# Fitting a nanobody to a homing endonuclease

This site on a homing endonuclease poses a mixed chemical problem. Aromatic and aliphatic side chains lie among charged ones across helices, strands and loops, so a binder must cover nonpolar surface while leaving polar groups with partners or access to water.

Target sequence: MMMHYGYVIAYKDKPGFVLPYEYGGCCKVFSDEAKAKNEYEALKAYLEHKFVTRVKSVERRVVPRKWWFPKVLIVTTRYSDDELKSLRQIINTLHVKKVRLA

Starting nanobody: QVQLVESGGGVVQTGDSLMLSCTVSGHILDDYVIGWFRQTPRKQREFVAAIFSIGDSAIYGNSVKGRFTVSRDNAKNMVYLRMNSLKPEDTAVYFCAVIPPEDFPGVFLGGYGYWGQGTQVTVSS

Here is the predicted structure of the unmutated complex.
Amino acid sequence: MMMHYGYVIAYKDKPGFVLPYEYGGCCKVFSDEAKAKNEYEALKAYLEHKFVTRVKSVERRVVPRKWWFPKVLIVTTRYSDDELKSLRQIINTLHVKKVRLA
Amino acid sequence: QVQLVESGGGVVQTGDSLMLSCTVSGHILDDYVIGWFRQTPRKQREFVAAIFSIGDSAIYGNSVKGRFTVSRDNAKNMVYLRMNSLKPEDTAVYFCAVIPPEDFPGVFLGGYGYWGQGTQVTVSS
């Protein structure tokens, strides 16, 4: 049976277990190492930005008003200190990992 | 709909500077990322730089850190990529894109947001 390889973006948790980075709760596997390396560069830069700004998410809420145009609110959620520590761990250990596929 | 048009490409010498522009038209989300990407026939498309609409903060790929700067002019609906100390390795078609911030992770996994047609940058030895 021929062995097939793919690539994932991975990191180490504090105990040292290697975990896949998840996109919307799912791990994504790249068939092309060059694409995985490009994603790694983009993802690492993105995570560094999130760490520096502490912005976890931004939501646009439209608040209706009876006699005026709707009010648009920008709702920002920030990382807690514990979440920033976890994010730093992810950033510091982020890497492309070759994985065996079935 | 959103349309993006890149401009400012051309042929330059090693060590020169060049500024690319991305004109963004149409309705854009309040929170977005405008990214610059490049592609050559020999390589897959790679991430160059991006600017976030919230905070006007920027991120860069390792190969261009310190040489390239991305900026935005909201009054003109334009995003710029200033490229300094150009090298032959920077030769590529440069694209701009508007991407929802939550979709920027995984950008190399499929189609994303709105993309321009690209502008050629050629750096001679």

Numbering runs sequentially along each chain and follows no antibody scheme. All structures and outcomes are computed predictions, unconfirmed by experiment.

Of the nanobody's three binding loops, CDR1 starts against the target's strands, CDR2 near target His49, and CDR3 around target Glu39 and Tyr46. Each round makes replacements in the template, the best binder so far, which changes only when a variant improves on it.

## Round 1: p.Asp30Gly, p.Pro101Gly, p.Phe104Tyr

The model suggests that p.Asp30Gly, p.Pro101Gly and p.Phe104Tyr leave affinity lower than before. No reliable pose emerges. In the template, Asp30 forms a salt bridge with target Arg60, Pro101 grazes target Tyr46, and Phe104 rests on target Ala42 and Tyr46. Lost charge, looser loops or the added hydroxyl could each contribute.

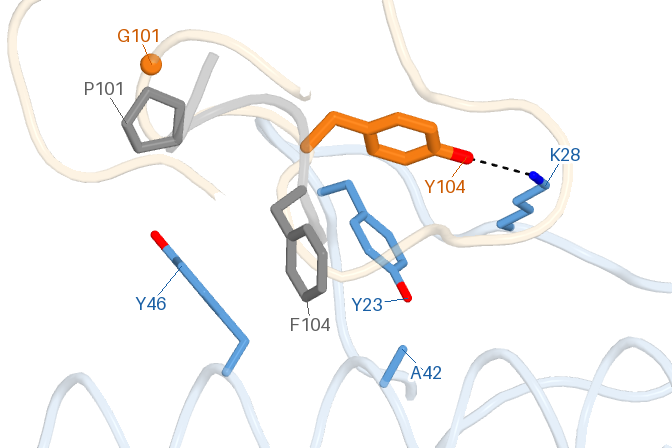
Binder p.Phe104Tyr and p.Pro101Gly near target Ala42 and Tyr46, with old side chains gray, new ones orange and target residues blue. Each close-up shows one of several predicted models, with close polar atoms joined by dashes; the description keeps to bonds found in a majority of the models.

## Round 2: p.Gly106Met

Applied to the template, p.Gly106Met strongly disfavors predicted binding. Gly106 in CDR3 hydrogen-bonds through its backbone to target Glu39, while the variant cannot be placed with confidence. Such a close backbone approach may leave little room for a side chain.

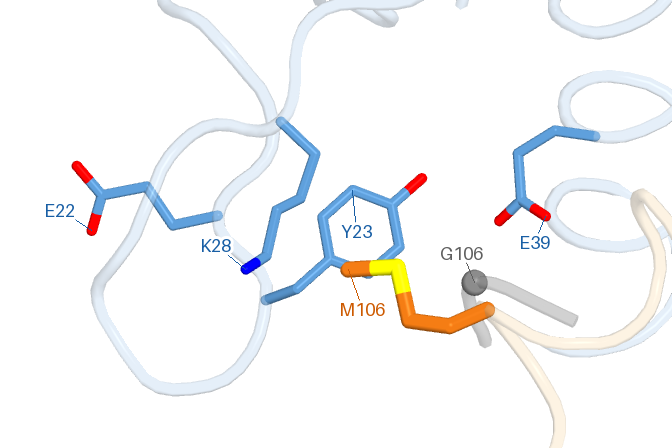
Binder p.Gly106Met laid onto the template's pose, near target Tyr23, Lys28 and Glu39.

## Round 3: p.Phe52Tyr, p.Ser57Pro, p.Pro105Ala

The binder with p.Phe52Tyr, p.Ser57Pro and p.Pro105Ala is predicted to fall far below the template. Its pose is uncertain. Template Phe52 lies against target Tyr46 and His49, Ser57 hydrogen-bonds to that histidine, and Pro105 nestles among target Tyr23, Leu43 and Tyr46. Losing serine's hydroxyl or proline's ring could hurt, as could making the aromatic ring more polar.

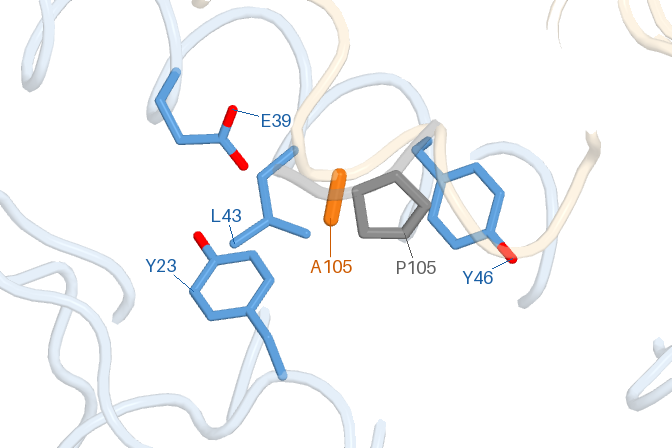
Binder p.Pro105Ala laid onto the template's pose, near target Tyr23, Leu43 and Tyr46.

## Round 4: p.Phe104Leu

The model suggests that p.Phe104Leu lowers affinity. Binder Phe104 covers target Ala42 and Tyr46, and the leucine variant has no dependable pose. Since leucine is also hydrophobic, the ring's flat shape or reach probably matters on this helix.

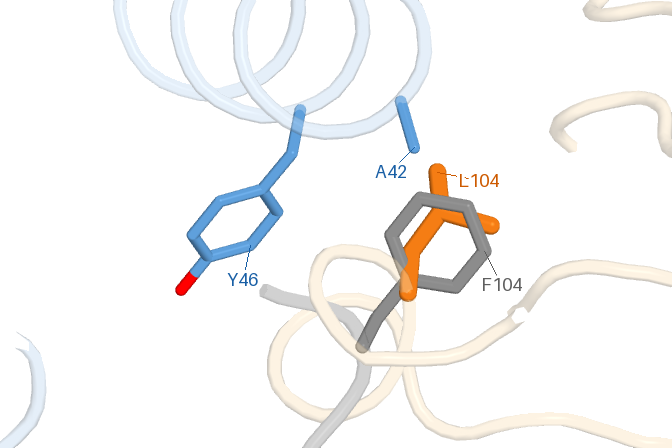
Binder p.Phe104Leu beside target Ala42 and Tyr46.

## Round 5: p.Gly55Asp, p.Ile99Arg, p.Val107Leu

Together, p.Gly55Asp, p.Ile99Arg and p.Val107Leu heavily disfavor modelled binding. Template Gly55 and Ile99 make no consistent target contact, and the Val107 backbone bonds to target Glu39. With the new complex unresolved, the contacts do not explain the loss.

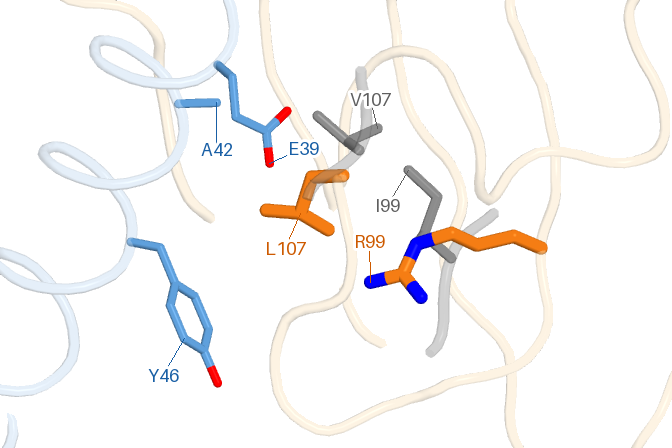
Binder p.Val107Leu and p.Ile99Arg with target Glu39, Ala42 and Tyr46.

## Round 6: p.Gly106Phe, p.Val107Tyr

The binder with p.Gly106Phe and p.Val107Tyr is expected to underperform the template. Both original residues offer backbone hydrogen bonds to target Glu39, and the variant's placement is unclear. Two rings may distort this stretch, although the drop is smaller than with methionine alone, so bulk is an incomplete explanation.

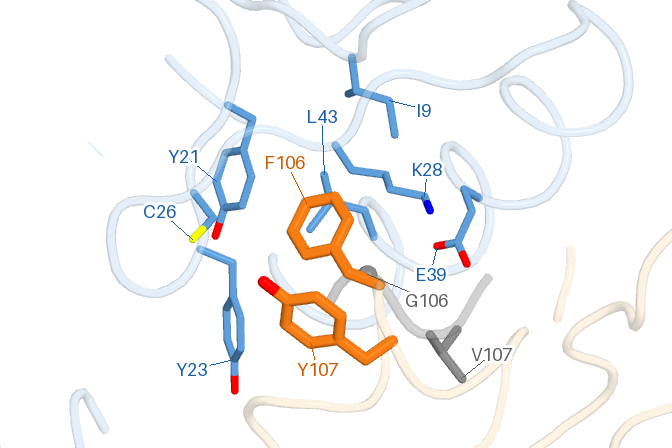
Binder p.Gly106Phe and p.Val107Tyr near target Tyr23, Lys28 and Glu39.

## Round 7: p.Asp31Arg, p.Leu109Ser

The model suggests that p.Asp31Arg and p.Leu109Ser leave affinity much lower. Template Asp31 touches target Val58, and Leu109 leans on target Lys28 and Phe30; the new contacts cannot be assigned. Reversing a charge in CDR1 and putting a polar group against an aromatic patch are both plausible costs.

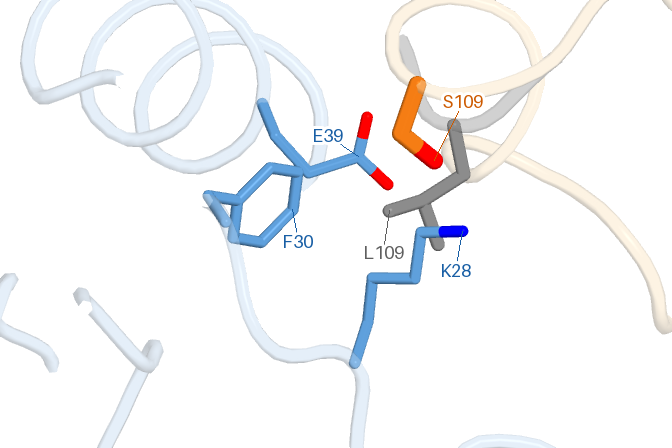
Binder p.Leu109Ser beside target Lys28, Phe30 and Glu39.

## Round 8: p.Asp31Asn, p.Pro101Ala, p.Phe108Leu

Applied to the template, p.Asp31Asn, p.Pro101Ala and p.Phe108Leu favor predicted binding, and all three are carried forward. Binder Asn31 keeps the contact with target Val58. Binder Ala101 makes a backbone hydrogen bond to target Tyr46, which proline only brushes, perhaps because removing the ring frees the backbone. Binder Leu108 just reaches target Asn38, giving up phenylalanine's packing there and its packing and backbone bond at target Glu39.

Elsewhere, binder Phe47 gains a backbone bond to target Asn38 and binder Ile54 meets target Val55, while binder Gln44, Arg45 and Val107 lose hydrogen bonds. No single replacement can take the credit.

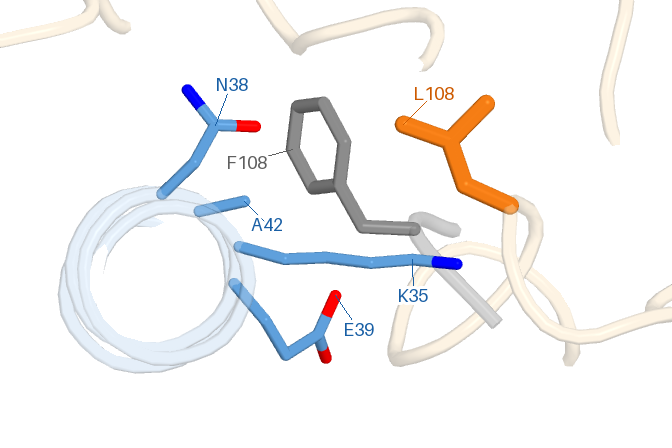
Binder p.Phe108Leu near target Lys35, Asn38 and Glu39.

## Round 9: p.Phe52His, p.Leu109Tyr

The binder with p.Phe52His and p.Leu109Tyr trails the template badly in predicted affinity. No trustworthy pose is found. Histidine offers a smaller, more polar ring to target Tyr46 and His49, while tyrosine may crowd leucine's place on target Lys28 and Phe30.

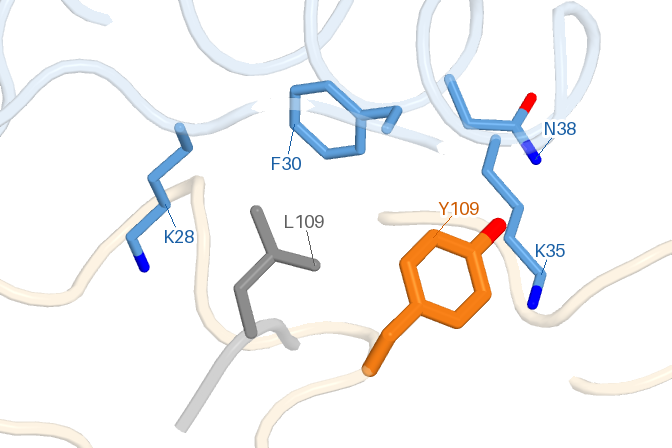
Binder p.Leu109Tyr beside target Lys28 and Phe30.

## Round 10: p.Glu102Asn, p.Pro105Phe

The model suggests that p.Glu102Asn and p.Pro105Phe sharply reduce affinity. Template Glu102 only skims target Tyr46 and Lys56 through Val58, whereas Pro105 sits among target Tyr23, Leu43 and Tyr46. Exchanging that compact ring for a large one seems the likelier cause, but there is no firm pose to check.

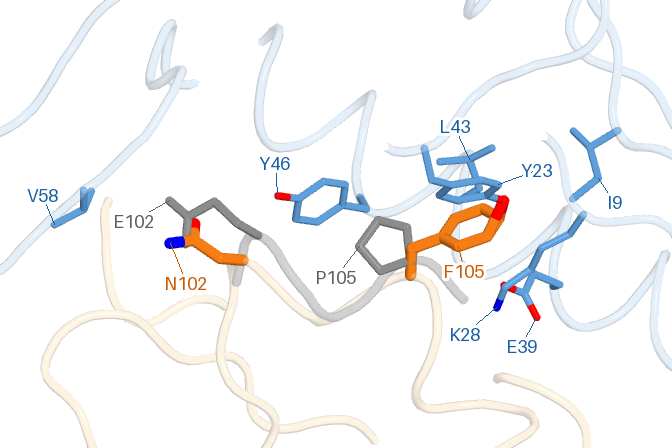
Binder p.Pro105Phe and p.Glu102Asn with target Tyr23, Leu43, Tyr46 and Val58.

## Round 11: p.Gly106Met

Applied to the current template, p.Gly106Met strongly disfavors computed binding. Binder Gly106 still bonds to target Glu39, and methionine again leaves the pose in doubt. The replacements from round 8 apparently do nothing to accommodate it.

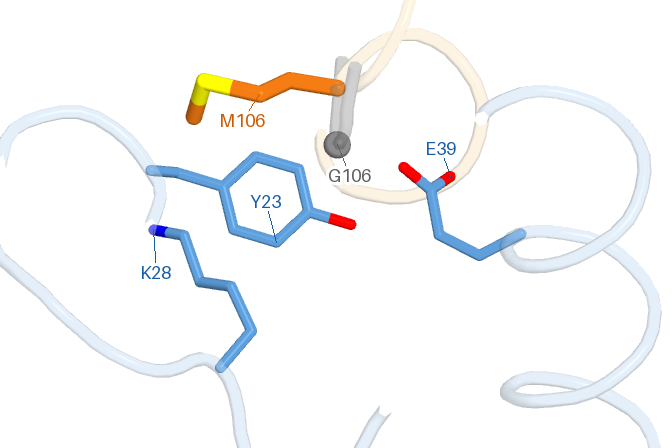
Binder p.Gly106Met near target Tyr23, Lys28 and Glu39.

## Round 12: p.Gly55Pro

The binder with p.Gly55Pro is predicted to outbind the template and takes its place. Glycine at this CDR2 position has no lasting contact, whereas proline lies against target His49, Thr53 and Val55. Its ring probably helps by adding nonpolar surface and stiffening the loop. Binder Ile59 and Leu108 also settle against target His49 and Asn38, respectively, while the contacts that binder Phe47 and Ile54 gain in round 8 disappear.

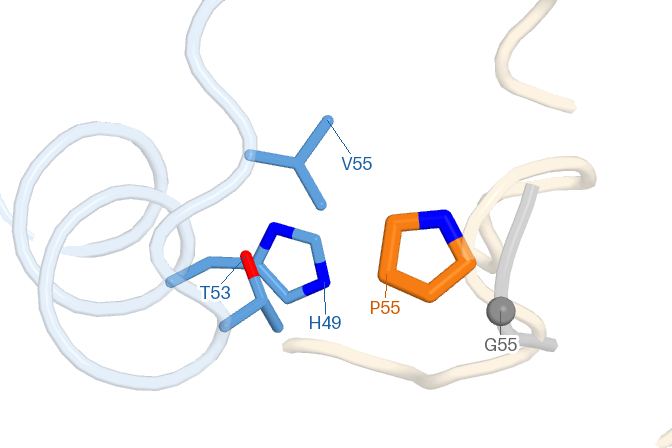
Binder p.Gly55Pro near target His49, Thr53 and Val55, with the old binder laid onto the new pose.

## Round 13: p.Pro105Glu, p.Gly106Ile, p.Leu109Tyr

The model suggests that p.Pro105Glu, p.Gly106Ile and p.Leu109Tyr leave affinity far lower. The new geometry is uncertain. Judging from the template, glutamate brings charge to a largely nonpolar patch around target Leu43, isoleucine adds bulk beside target Glu39, and tyrosine may crowd target Lys28 and Phe30.

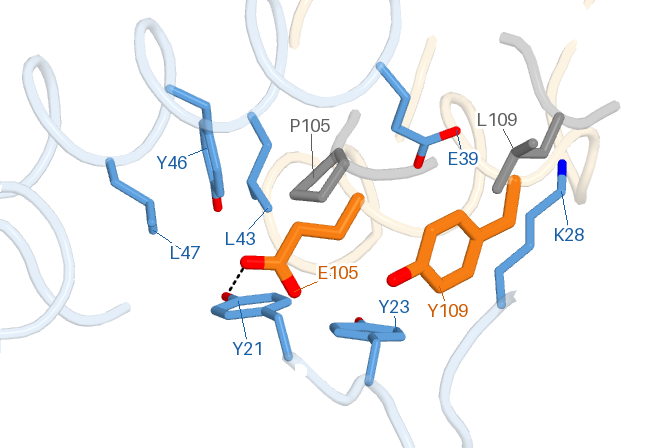
Binder p.Pro105Glu and p.Leu109Tyr with target Tyr23, Lys28, Leu43 and Tyr46.

## Round 14: p.Ser57Arg, p.Leu109Ala

Together, p.Ser57Arg and p.Leu109Ala favor modelled binding, and both enter the template. Binder Arg57 keeps serine's hydrogen bond to target His49 and adds packing against target His49 and Val52, as a long chain with a polar tip can. Binder Ala109 still touches target Lys28 and Phe30, so those contacts do not need leucine's length. Binder Glu46, Ile54 and Leu108 gain contacts with target Asn38, Ile74 and Glu39, respectively. Either replacement, or both, could supply the gain.

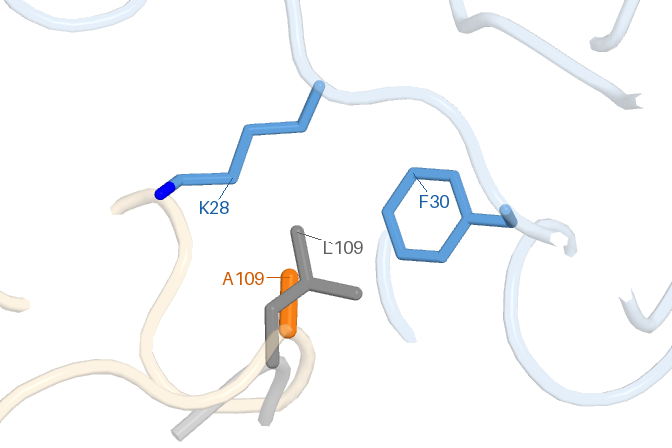
Binder p.Leu109Ala beside target Lys28 and Phe30.

## Round 15: p.Arg57Leu, p.Phe104Leu

The binder with p.Arg57Leu and p.Phe104Leu is expected to fall far short of the template. It finds no convincing pose. Leucine's side chain cannot hydrogen-bond to target His49, and removing the ring from target Ala42 and Tyr46 is already unfavorable alone in round 4. The costs may add up.

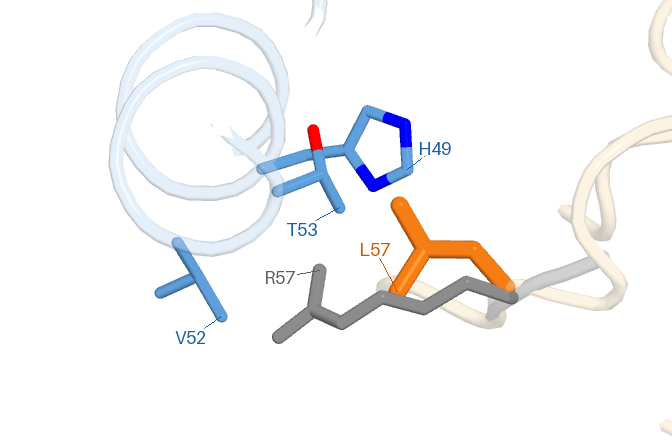
Binder p.Arg57Leu laid onto the template's pose, near target His49, Val52 and Thr53.

## Round 16: p.Asp30Asn, p.Pro55Val

The model suggests that p.Asp30Asn and p.Pro55Val greatly lower affinity. The new contacts are undetermined. Neutral asparagine cannot preserve the salt bridge with target Arg60, and valine lacks the ring that may hold CDR2 against target His49, Thr53 and Val55.

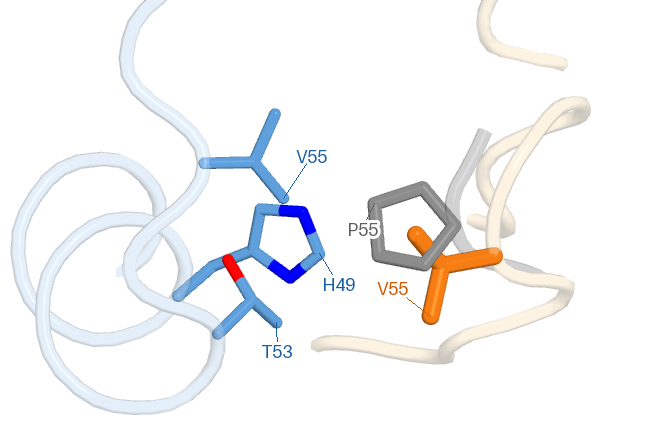
Binder p.Pro55Val laid onto the template's pose, near target His49, Thr53 and Val55.

## Round 17: p.Phe104Tyr, p.Gly106Val, p.Ala109Leu

Applied to the template, p.Phe104Tyr, p.Gly106Val and p.Ala109Leu strongly disfavor predicted binding. No clear arrangement results. Earlier templates accommodate leucine against target Lys28 and Phe30, so suspicion falls more on the branched valine near target Glu39 or the hydroxyl near target Ala42 and Tyr46.

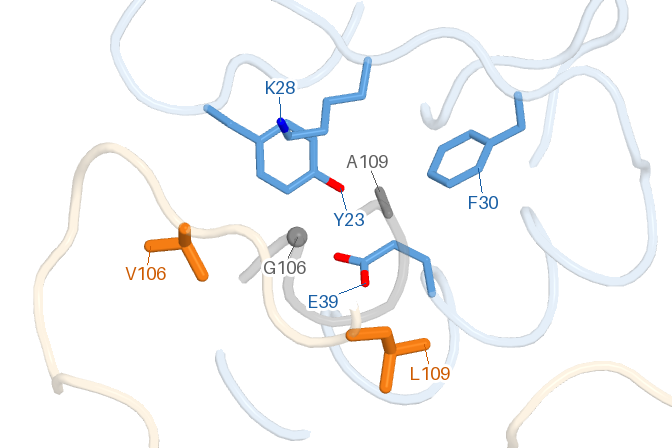
Binder p.Ala109Leu and p.Gly106Val laid onto the template's pose, near target Lys28, Phe30 and Glu39.

## Round 18: p.Gly106Met, p.Gly110Asp

The binder with p.Gly106Met and p.Gly110Asp is predicted to underperform the template by a wide margin. Binder Met106 touches target Tyr23 but loses glycine's backbone bond to target Glu39. Binder Asp110 forms a salt bridge with target Lys28, where glycine has no regular contact, and binder Glu46 leaves target Asn38. Given rounds 2 and 11, methionine probably outweighs any benefit from the charge pair.

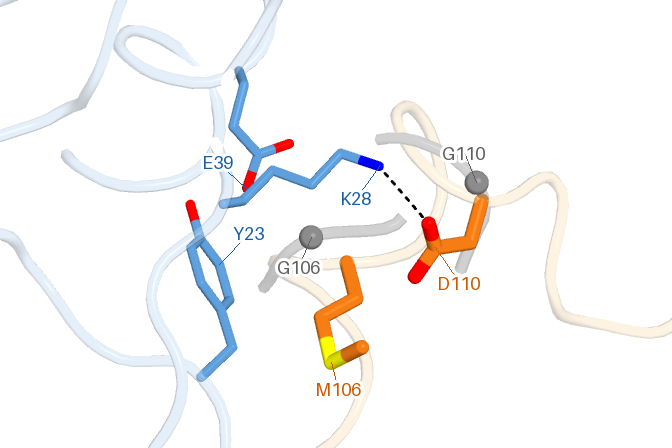
Binder p.Gly106Met and p.Gly110Asp with target Tyr23, Lys28 and Glu39.

## Round 19: p.Ile99Ala, p.Gly110Asp, p.Tyr112Arg

The model suggests that p.Ile99Ala, p.Gly110Asp and p.Tyr112Arg leave affinity higher than before, and all are kept. Binder Asp110 lies against target Lys28 and forms a salt bridge with it. Binder positions 99 and 112 have no stable target contact before or after, so the charge pair is the most direct explanation, though it is never tested alone.

Binder Ala109 gains packing against target Glu39, and binder Asn62 now bonds to target Glu41 through backbone. Binder Glu46 and Ile54 lose touch with target Asn38 and Ile74.

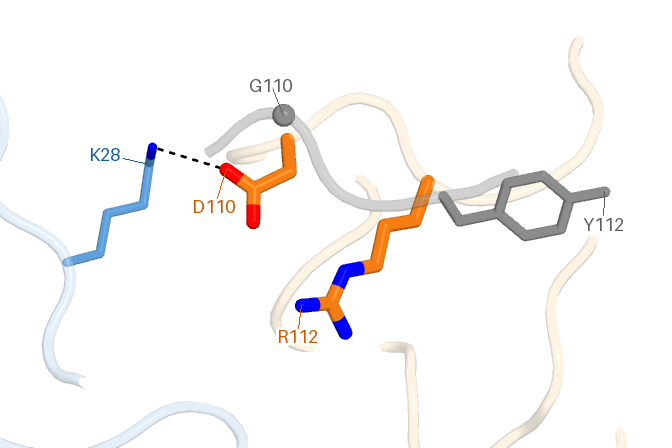
Binder p.Gly110Asp and p.Tyr112Arg with target Lys28.

## The final design

The best design comes from round 19, with a confidently modelled interface and predicted binding far better than at the start. It carries p.Asp31Asn, p.Gly55Pro, p.Ser57Arg, p.Ile99Ala, p.Pro101Ala, p.Phe108Leu, p.Leu109Ala, p.Gly110Asp and p.Tyr112Arg.

Final sequence: QVQLVESGGGVVQTGDSLMLSCTVSGHILDNYVIGWFRQTPRKQREFVAAIFSIPDRAIYGNSVKGRFTVSRDNAKNMVYLRMNSLKPEDTAVYFCAVAPAEDFPGVLADGRGYWGQGTQVTVSS

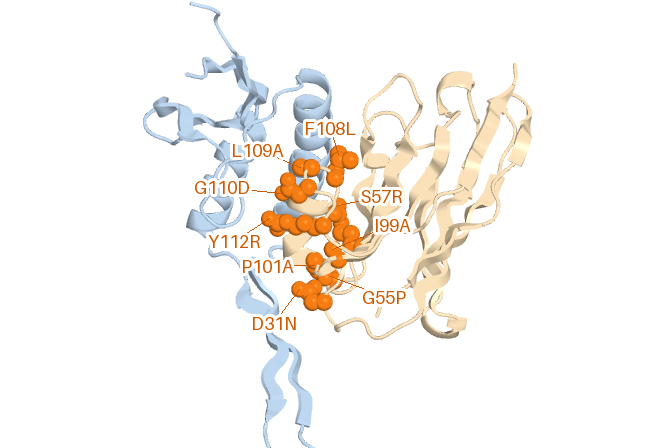
The whole final complex, with the target pale blue, the binder pale orange and side chains that differ from the start as orange spheres.

## What this target wants from a binder

The predictions favor a closely fitted nonpolar center: binder Phe52 and Phe104 around target Tyr46, and compact Pro105 against target Tyr23, Leu43 and Tyr46. They favor glycine at binder position 106, where every variant tried fares worse, although its bond to target Glu39 is not among the final contacts.

Around target His49, the favored binder residues are a rigid Pro55 and a long, hydrogen-bonding Arg57, supported by Ile59. A small Ala109 suffices against target Lys28 and Phe30. Acidic binder residues at 30 and 110 pair with target Arg60 and Lys28, while framework Gln44, Arg45 and Asn62, never varied, supply hydrogen bonds.

The predictions argue against adding a side chain at binder position 106 or trading Phe104 for leucine. These lessons and the benefit of Pro55 rest on single replacements. With less certainty, combined replacements argue against neutralizing binder Asp30, replacing Pro105, putting more polar rings at 52 or 104, and placing serine or tyrosine at 109.